# Side-chain swaps in a nanobody against cadherin-related family member 1

The target is a cadherin domain of human cadherin-related family member 1.

Target sequence: DSLYYVARIPENAPGGSSVVAVTAVDPDTGPWGEVKYSTYGTGADLFLIHPSTGLIYTQPWASLDAEATARYNFYVKAEDMEGKYSVAEVFITLLDVNDHPPQF

Starting nanobody, numbered sequentially rather than by an antibody scheme: EVQLQASGGGFVQPGGSLRLSCAASGSTSNILYMGWFRQAPGKEREFVSAINSREGGSSYYADSVKGRFTISRDNSKNTVYLQMNSLRAEDTATYYCAPTLFDRDGGPYMYWGQGTQVTVSS

Predicted complex (target, then binder):
Amino acid sequence: DSLYYVARIPENAPGGSSVVAVTAVDPDTGPWGEVKYSTYGTGADLFLIHPSTGLIYTQPWASLDAEATARYNFYVKAEDMEGKYSVAEVFITLLDVNDHPPQF
Amino acid sequence: EVQLQASGGGFVQPGGSLRLSCAASGSTSNILYMGWFRQAPGKEREFVSAINSREGGSSYYADSVKGRFTISRDNSKNTVYLQMNSLRAEDTATYYCAPTLFDRDGGPYMYWGQGTQVTVSS
């Protein structure tokens, strides 16, 4: 599939925070077929995907900063036992947490 | 259950080098990343470096150590190394290695072992 996913998370989200879930179904075996998920692409550095569930999280050690990088994109691969696969793209926008006091 | 043994710390003069080792044993098949962290007295634990466990995986570094530290792995020994060059007094800390794992039905977590002391002093 050529799907894409969009998520928005606050820049101060703790490490290990859930971001978005991706789902692929093997059309040859349907819902009982096993699919393994992985990420790739340079934007994937601060994220990881659960290989079975497709849930994407921030790395436990990640320090996100919307002022430095506000957007990430990377690919998710869903692969069956025979090595056939499809790819979706993930776009993540960091929300700037602005706590500036009001100014006159 | 994963067991971790961090070693290789010691005393070194500024500008010197040390190589840390982190050997993992036990249930290692679900380790996604191995990371190095450090904690100086009175400070919070901070990220140093991490390496993806996958073949051909990427290495990541905190800005404060880029160009001076190199992380590497030997998957046949389940061991990760941190080569520390051009050491400075501010690198003095207890260094910890920690894998990143998934619970079977939960999110990612890190497991902490004992650390190894690095002291950089003239």

All structures and changes in binding described here are computed predictions, with no measurement to confirm them.

## Step 1: Gly107Tyr

Gly107Tyr, in the binder's CDR3 loop, gives a predicted gain and becomes the parent, the best design so far and the base for further swaps. Like the glycine, the tyrosine only grazes target Tyr57. The new contacts appear nearby: binder Gly106 forms a backbone hydrogen bond to Tyr57, and binder Met110 settles against target Trp61. The benefit may therefore be indirect, with the loop sitting differently once a flexible glycine is gone.

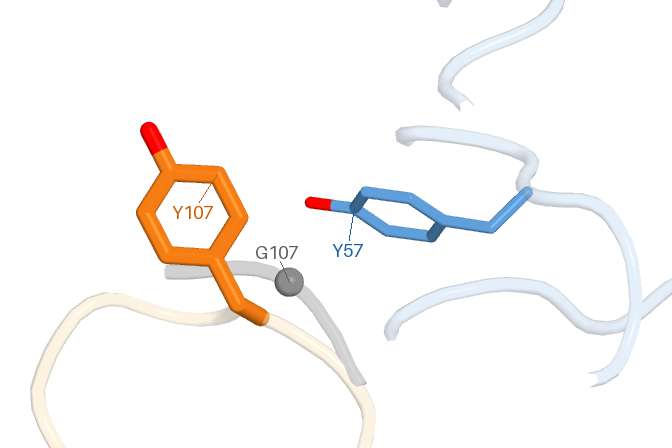
Gly107Tyr beside target Tyr57, with the old side chain in gray, the new one in orange and the target in blue. Dashes in these pictures mark polar contacts in a single prediction; some don't hold up in repeat predictions, and the text doesn't count them.

## Step 2: Glu55Asn+Thr100Lys+Phe102Val+Tyr109Trp

Glu55Asn+Thr100Lys+Phe102Val+Tyr109Trp comes out far behind in the prediction, so the parent stays. In the parent, CDR2 residue Glu55 forms a salt bridge with target Lys77. In CDR3, Thr100 hydrogen-bonds to target Gln59 and rests on Pro60, which binder Tyr109 also brushes. Binder Phe102 covers target Leu48, Ile49, His50, Pro51 and Tyr57. The variant cannot be placed reliably on the target, and the lost charge pair, the long lysine or the missing phenyl ring could each contribute.

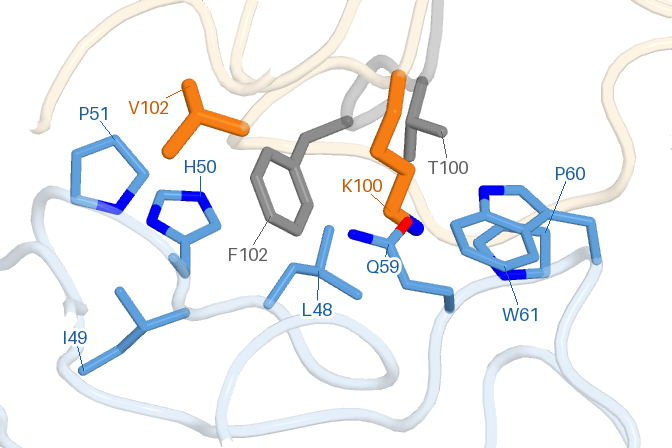
Phe102Val+Thr100Lys overlaid on the parent's pose, with target Leu48 to Pro51 and Gln59 to Trp61.

## Step 3: Tyr33Trp+Met110Leu

Tyr33Trp+Met110Leu is computed to be favorable and becomes the parent. Tyr33, in CDR1, hydrogen-bonds to the backbone of target Phe47 and lies against Leu48 and Gln59. Tryptophan gives up that bond and Leu48, spreading its larger ring across target Asp45, Gln59 and Trp61. Binder Leu110 keeps methionine's contact with target Pro60 but loses Trp61. Broader aromatic packing may repay the lost hydrogen bond, although neither swap can be credited alone.

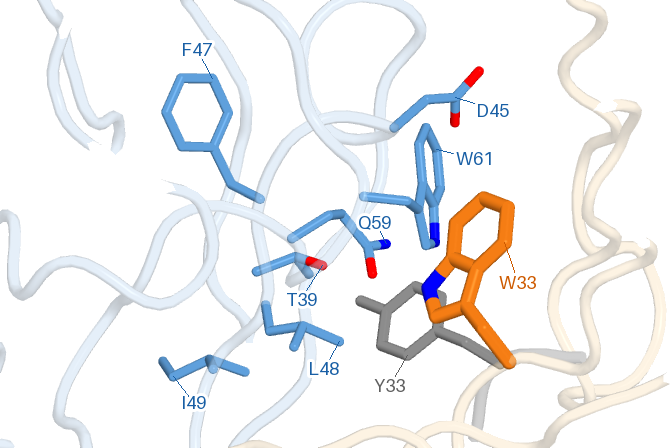
Tyr33Trp among target residues including Asp45, Phe47, Leu48, Gln59 and Trp61.

## Step 4: Leu110Asn

Leu110Asn brings a predicted loss, and leucine is retained. Where leucine sits against target Pro60, asparagine only skims Pro60 and Trp61. Binder Pro108 picks up contact with Pro60, evidently without making up the difference. The two side chains are similar in size, which suggests that a polar amide is a poorer partner for the nonpolar proline ring.

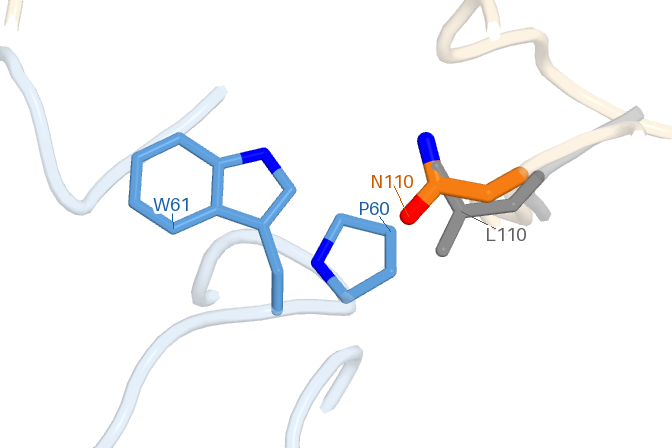
Leu110Asn next to target Pro60 and Trp61.

## Step 5: Arg54Asn+Ser58Met+Pro108Glu+Leu110Ile

Arg54Asn+Ser58Met+Pro108Glu+Leu110Ile is computed to be strongly unfavorable and is dropped. In the parent's CDR2, Arg54 has no lasting partner, while Ser58 hydrogen-bonds to target Asp45. Binder Pro108 nestles among target Gly16, Leu48 and Tyr57, and binder Leu110 meets Pro60. With no dependable model of the new complex, we can only infer causes: methionine lacks serine's hydroxyl, and glutamate puts a flexible, charged chain where a rigid nonpolar ring fits.

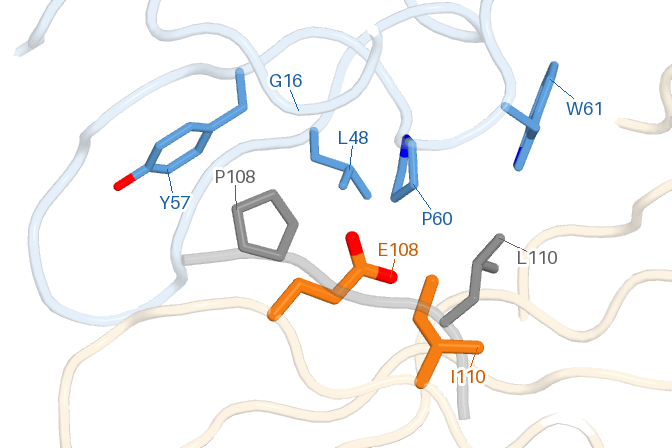
Pro108Glu+Leu110Ile overlaid on the parent's pose, with target Gly16, Leu48, Tyr57, Pro60 and Trp61.

## Step 6: Arg54Thr

Arg54Thr comes out about level in the prediction, and the parent is unchanged. Neither side chain at this CDR2 position touches the target consistently. That probably explains why a long, positively charged residue can give way to a short, neutral one with so little effect.

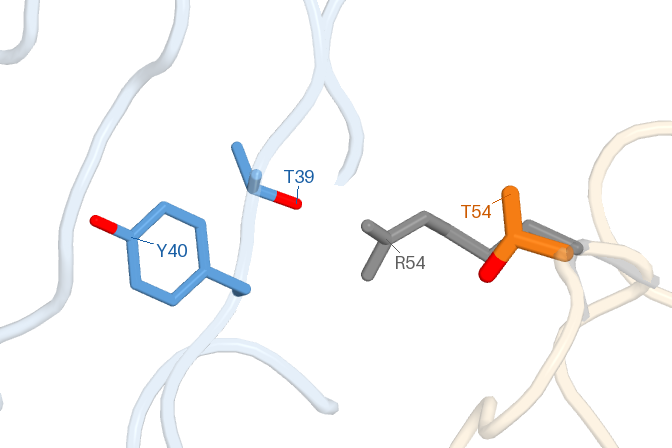
Arg54Thr with target Thr39 and Tyr40.

## Step 7: Ser58Trp+Phe102Thr+Gly106Asn+Tyr107Leu

A large predicted loss follows Ser58Trp+Phe102Thr+Gly106Asn+Tyr107Leu, so the parent stands. The swaps remove the serine that bonds to target Asp45 and the phenyl ring that spans target Leu48 to Pro51. They also alter binder Gly106 and Tyr107, which respectively hydrogen-bond to and graze target Tyr57. No convincing bound arrangement emerges, and the damage cannot be assigned to any one swap.

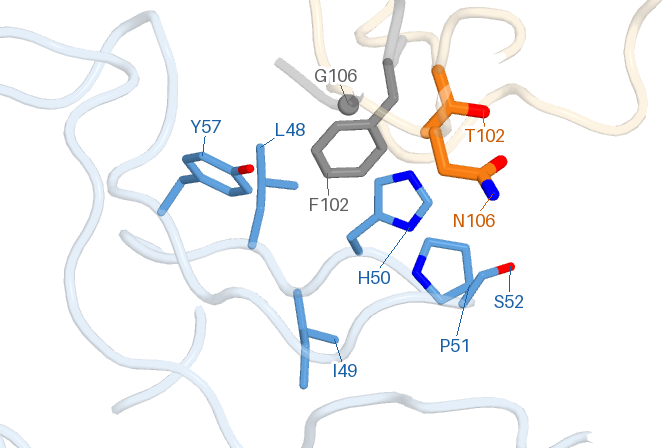
Phe102Thr+Gly106Asn overlaid on the parent's pose, with target Leu48 to Ser52 and Tyr57.

## Step 8: Leu32His+Arg54Lys+Glu55Asp+Asp105Ser

Leu32His+Arg54Lys+Glu55Asp+Asp105Ser comes out ahead in the prediction, and all four swaps pass into the parent. In CDR1, Leu32 hardly reaches target Leu48, whereas histidine lies against target Pro51. Binder positions 54, 55 and 105 have no persistent target contact before or after. Meanwhile, binder Ser58 loses its hydrogen bond to target Asp45, and binder Phe102 loses touch with Ile49. Packing of the histidine ring on proline is a plausible source of the gain, but this step does not isolate it.

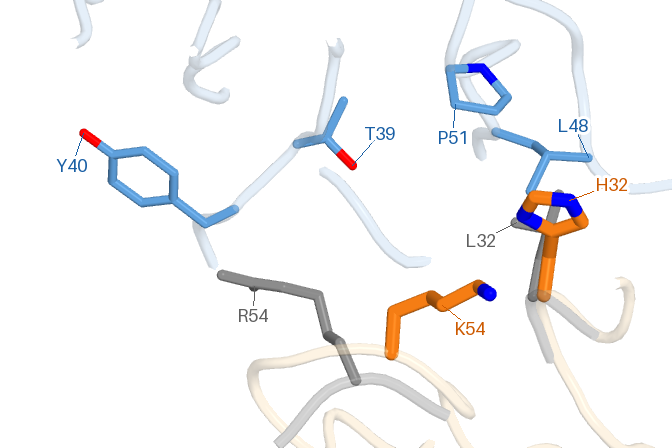
Leu32His+Arg54Lys with target Thr39, Tyr40, Leu48 and Pro51.

## Step 9: Trp33Tyr+Phe102Tyr+Gly106Glu+Pro108Leu

The prediction puts Trp33Tyr+Phe102Tyr+Gly106Glu+Pro108Leu far behind the parent, which is kept. Every replaced residue has a role: Trp33 lies across target Asp45, Gln59 and Trp61, while binder Phe102, Gly106 and Pro108 converge on target Tyr57. The variant's position on the target is unresolved. Glycine permits unusual backbone angles and proline restricts them, so replacing both may reshape CDR3, on top of any cost from the altered rings.

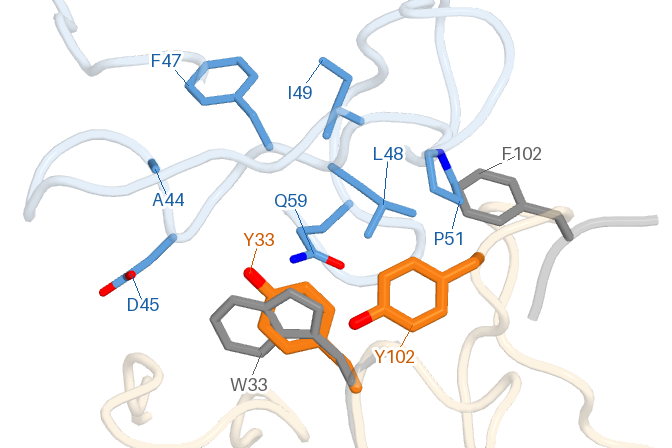
Trp33Tyr+Phe102Tyr overlaid on the parent's pose, with target residues including Asp45, Leu48, Pro51 and Gln59.

## Step 10: Ser59Arg+Phe102Val

Ser59Arg+Phe102Val gives a large predicted loss and is not carried forward. Ser59, in CDR2, only brushes target Asp45, but binder Phe102 presses against target Leu48, His50, Pro51 and Tyr57. Valine is hydrophobic too, yet probably too short to span that surface. There is no trustworthy complex to inspect, and the arginine may share responsibility.

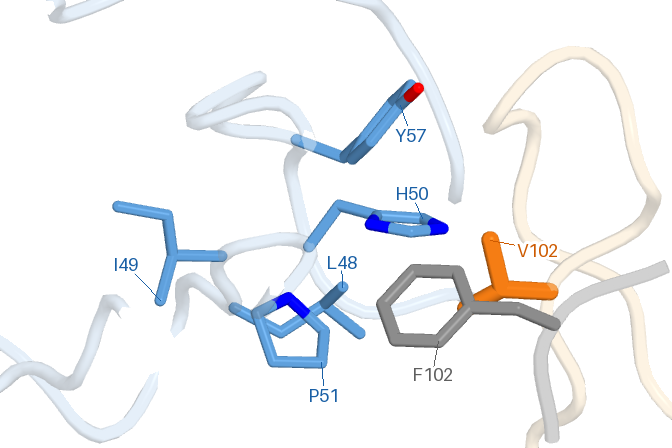
Phe102Val with target Leu48 to Pro51 and Tyr57.

## Step 11: His32Leu+Trp33Tyr+Ser58Thr+Phe102Tyr

His32Leu+Trp33Tyr+Ser58Thr+Phe102Tyr is computed to be highly unfavorable, leaving the parent in place. CDR1 reverts to its starting sequence, giving up the histidine on target Pro51 and the tryptophan on target Asp45, Gln59 and Trp61. Earlier designs have a defined complex with that CDR1, whereas this one does not. Suspicion thus falls on the added hydroxyl at closely packed binder position 102, although the added methyl at 58, near target Asp45, cannot be excluded.

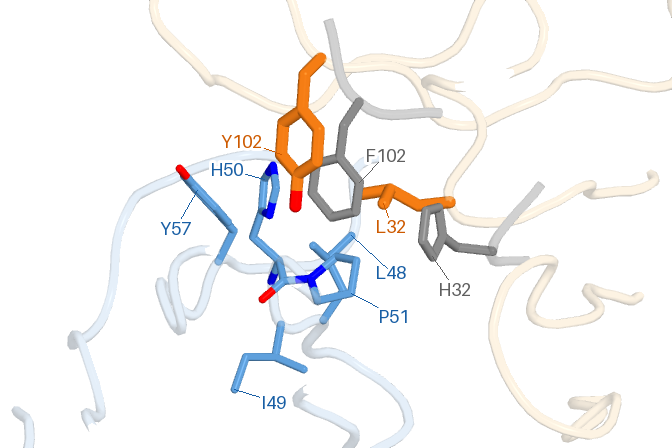
Phe102Tyr+His32Leu with target Leu48 to Pro51 and Tyr57.

## Step 12: Phe102Trp+Gly106Ala+Tyr107Leu+Pro108Tyr

With Phe102Trp+Gly106Ala+Tyr107Leu+Pro108Tyr, the predicted loss is large and the parent remains. All of these CDR3 positions meet target Tyr57 in the parent, including Tyr107, which by now rests against it. Binder Pro108 also touches target Gly16, Leu48 and Pro60. Extra bulk at binder positions 102, 106 and 108 may crowd a closely fitted loop, but the variant's placement is too uncertain to show this.

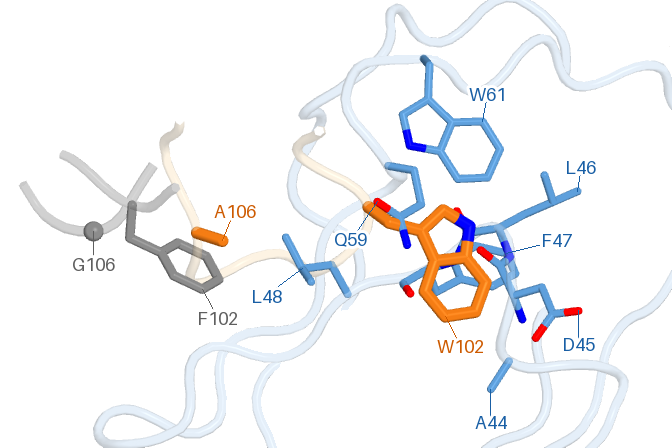
Phe102Trp+Gly106Ala overlaid on the parent's pose, with target Ala44 to Leu48, Gln59 and Trp61.

## Step 13: Ser58Val+Ser59Leu

Ser58Val+Ser59Leu comes out behind in the prediction, so both CDR2 serines stay. Old and new residues alike make only glancing contact with target Asp45, so the contacts do not explain the result. One possibility is that nonpolar groups beside a carboxylate hinder its hydration while adding little packing.

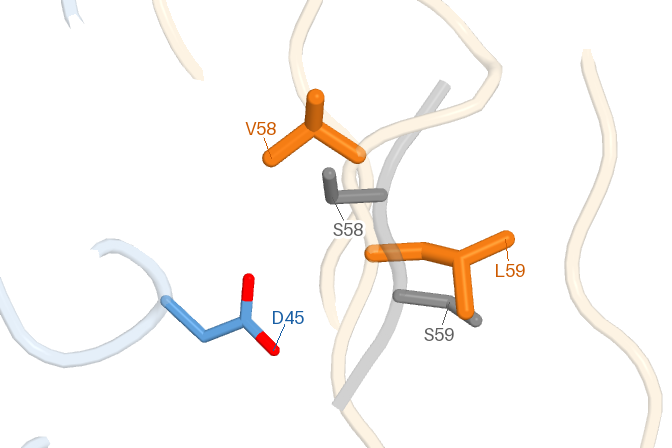
Ser58Val+Ser59Leu beside target Asp45.

## Step 14: Tyr107Leu+Pro108Phe

Tyr107Leu+Pro108Phe is computed to be very unfavorable and is set aside. The parent's Tyr107 leans on target Tyr57, and its Pro108 fits among target Gly16, Leu48, Tyr57 and Pro60. The variant has no reliable binding geometry. Both replacements are hydrophobic, which suggests that this stretch of CDR3 depends on shape or backbone rigidity as well as nonpolar surface.

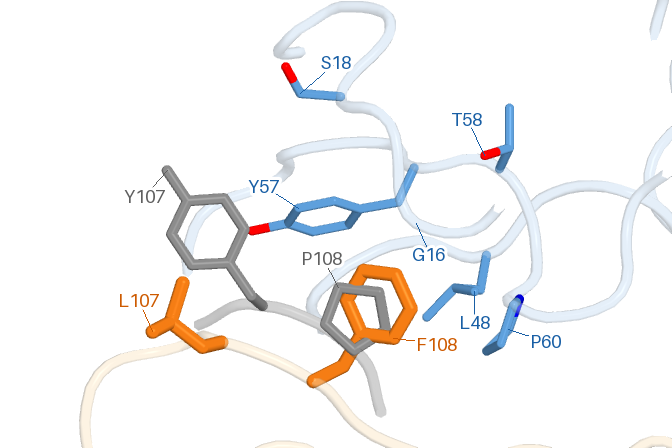
Pro108Phe+Tyr107Leu with target residues including Gly16, Leu48, Tyr57 and Pro60.

## Step 15: Phe102His

Phe102His alone produces a large predicted loss, and phenylalanine is retained. The parent's phenyl ring covers target Leu48, His50, Pro51 and Tyr57, but with histidine the nanobody cannot be positioned with any assurance. This single swap isolates the importance of position 102. A flat ring is apparently not enough, and the smaller, more polar imidazole is probably a poor match for this largely nonpolar patch.

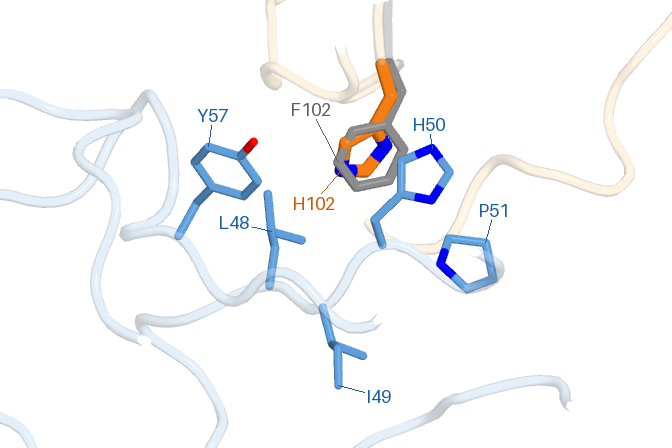
Phe102His with target Leu48 to Pro51 and Tyr57.

## Step 16: Thr100Asn+Phe102Tyr

Thr100Asn+Phe102Tyr falls far behind in the prediction, and the parent holds. Binder Thr100 sits on target Pro60, and binder Phe102 on the patch around target Leu48. Asparagine lacks threonine's methyl group, while tyrosine adds a hydroxyl that needs both room and a hydrogen-bond partner. Either could spoil the packing, but no well-defined complex is available to tell them apart.

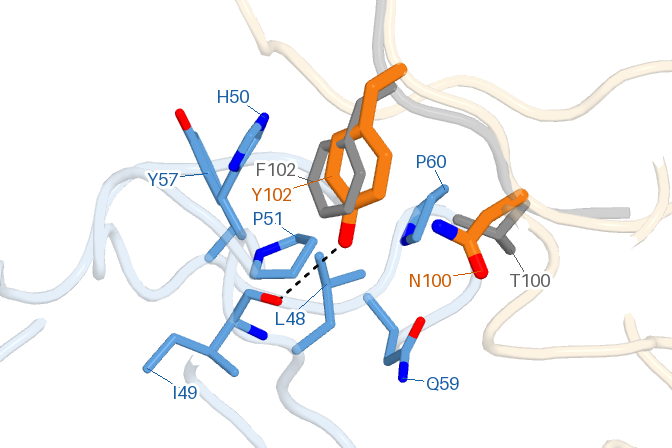
Phe102Tyr+Thr100Asn with target Leu48 to Pro51, Tyr57, Gln59 and Pro60.

## Step 17: Tyr107Phe+Leu110Tyr

For Tyr107Phe+Leu110Tyr the computed effect is strongly unfavorable, so neither swap is kept. In the parent, Tyr107 contacts target Tyr57 and Leu110 contacts target Pro60, while the variant's contacts cannot be established. The first swap removes only a hydroxyl, and the second puts a bulky ring in place of an aliphatic chain. Crowding near Pro60 is a reasonable guess, though the hydroxyl could matter too.

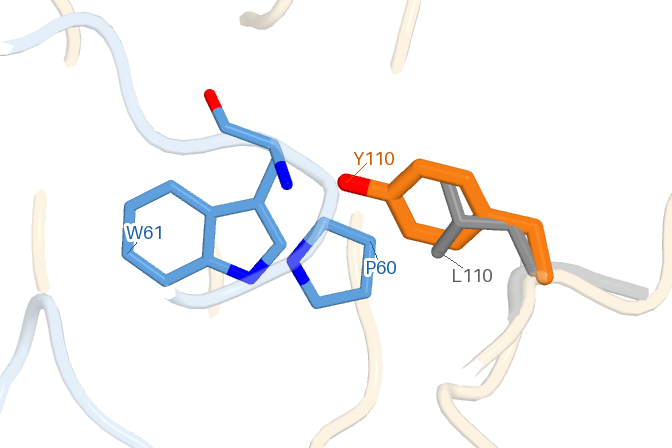
Leu110Tyr next to target Pro60 and Trp61.

## The resulting design: Leu32His+Tyr33Trp+Arg54Lys+Glu55Asp+Asp105Ser+Gly107Tyr+Met110Leu

The best design is the parent from step 8, which also carries the swaps of steps 1 and 3. It comes out far ahead of the starting nanobody in the prediction, and its interface is modelled with moderate confidence.

Final sequence: EVQLQASGGGFVQPGGSLRLSCAASGSTSNIHWMGWFRQAPGKEREFVSAINSKDGGSSYYADSVKGRFTISRDNSKNTVYLQMNSLRAEDTATYYCAPTLFDRSGYPYLYWGQGTQVTVSS

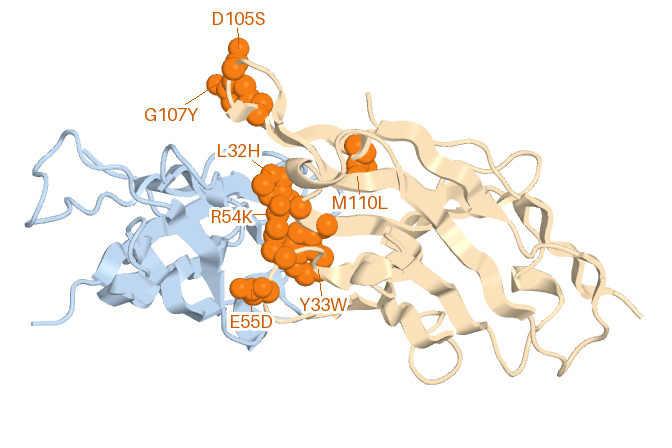
The whole final complex, with the target in pale blue, the binder in pale orange and side chains that differ from the start as orange spheres.

## What this target wants from a binder

The predictions favor close, largely nonpolar packing on two neighboring target surfaces. On the first, formed by Leu48, His50, Pro51 and Tyr57, they favor phenylalanine at binder position 102. Every variant that replaces it shows a large predicted loss, though only histidine is tested alone. Beside it, the favored CDR3 has Gly106 for a backbone hydrogen bond, Tyr107 against target Tyr57 and a compact, rigid Pro108. Binder His32 adds a ring against target Pro51, with its benefit seen only in combination.

The second surface runs from target Gln59 to Trp61. Binder framework residues Phe37, Phe47 and Tyr60, together with CDR2 Ala50, gather around Trp61, although no step varies them. The predictions favor a broad aromatic Trp33 paired with an aliphatic Leu110, which joins the binder's small Thr100 against target Pro60.

They disfavor polar replacements such as histidine at binder position 102 or asparagine at 110, combinations that add bulk or charge at 106 and 108, and a hydrophobic pair in place of Ser58 and Ser59 near target Asp45. Binder position 54, which lacks a steady partner, appears to leave more freedom.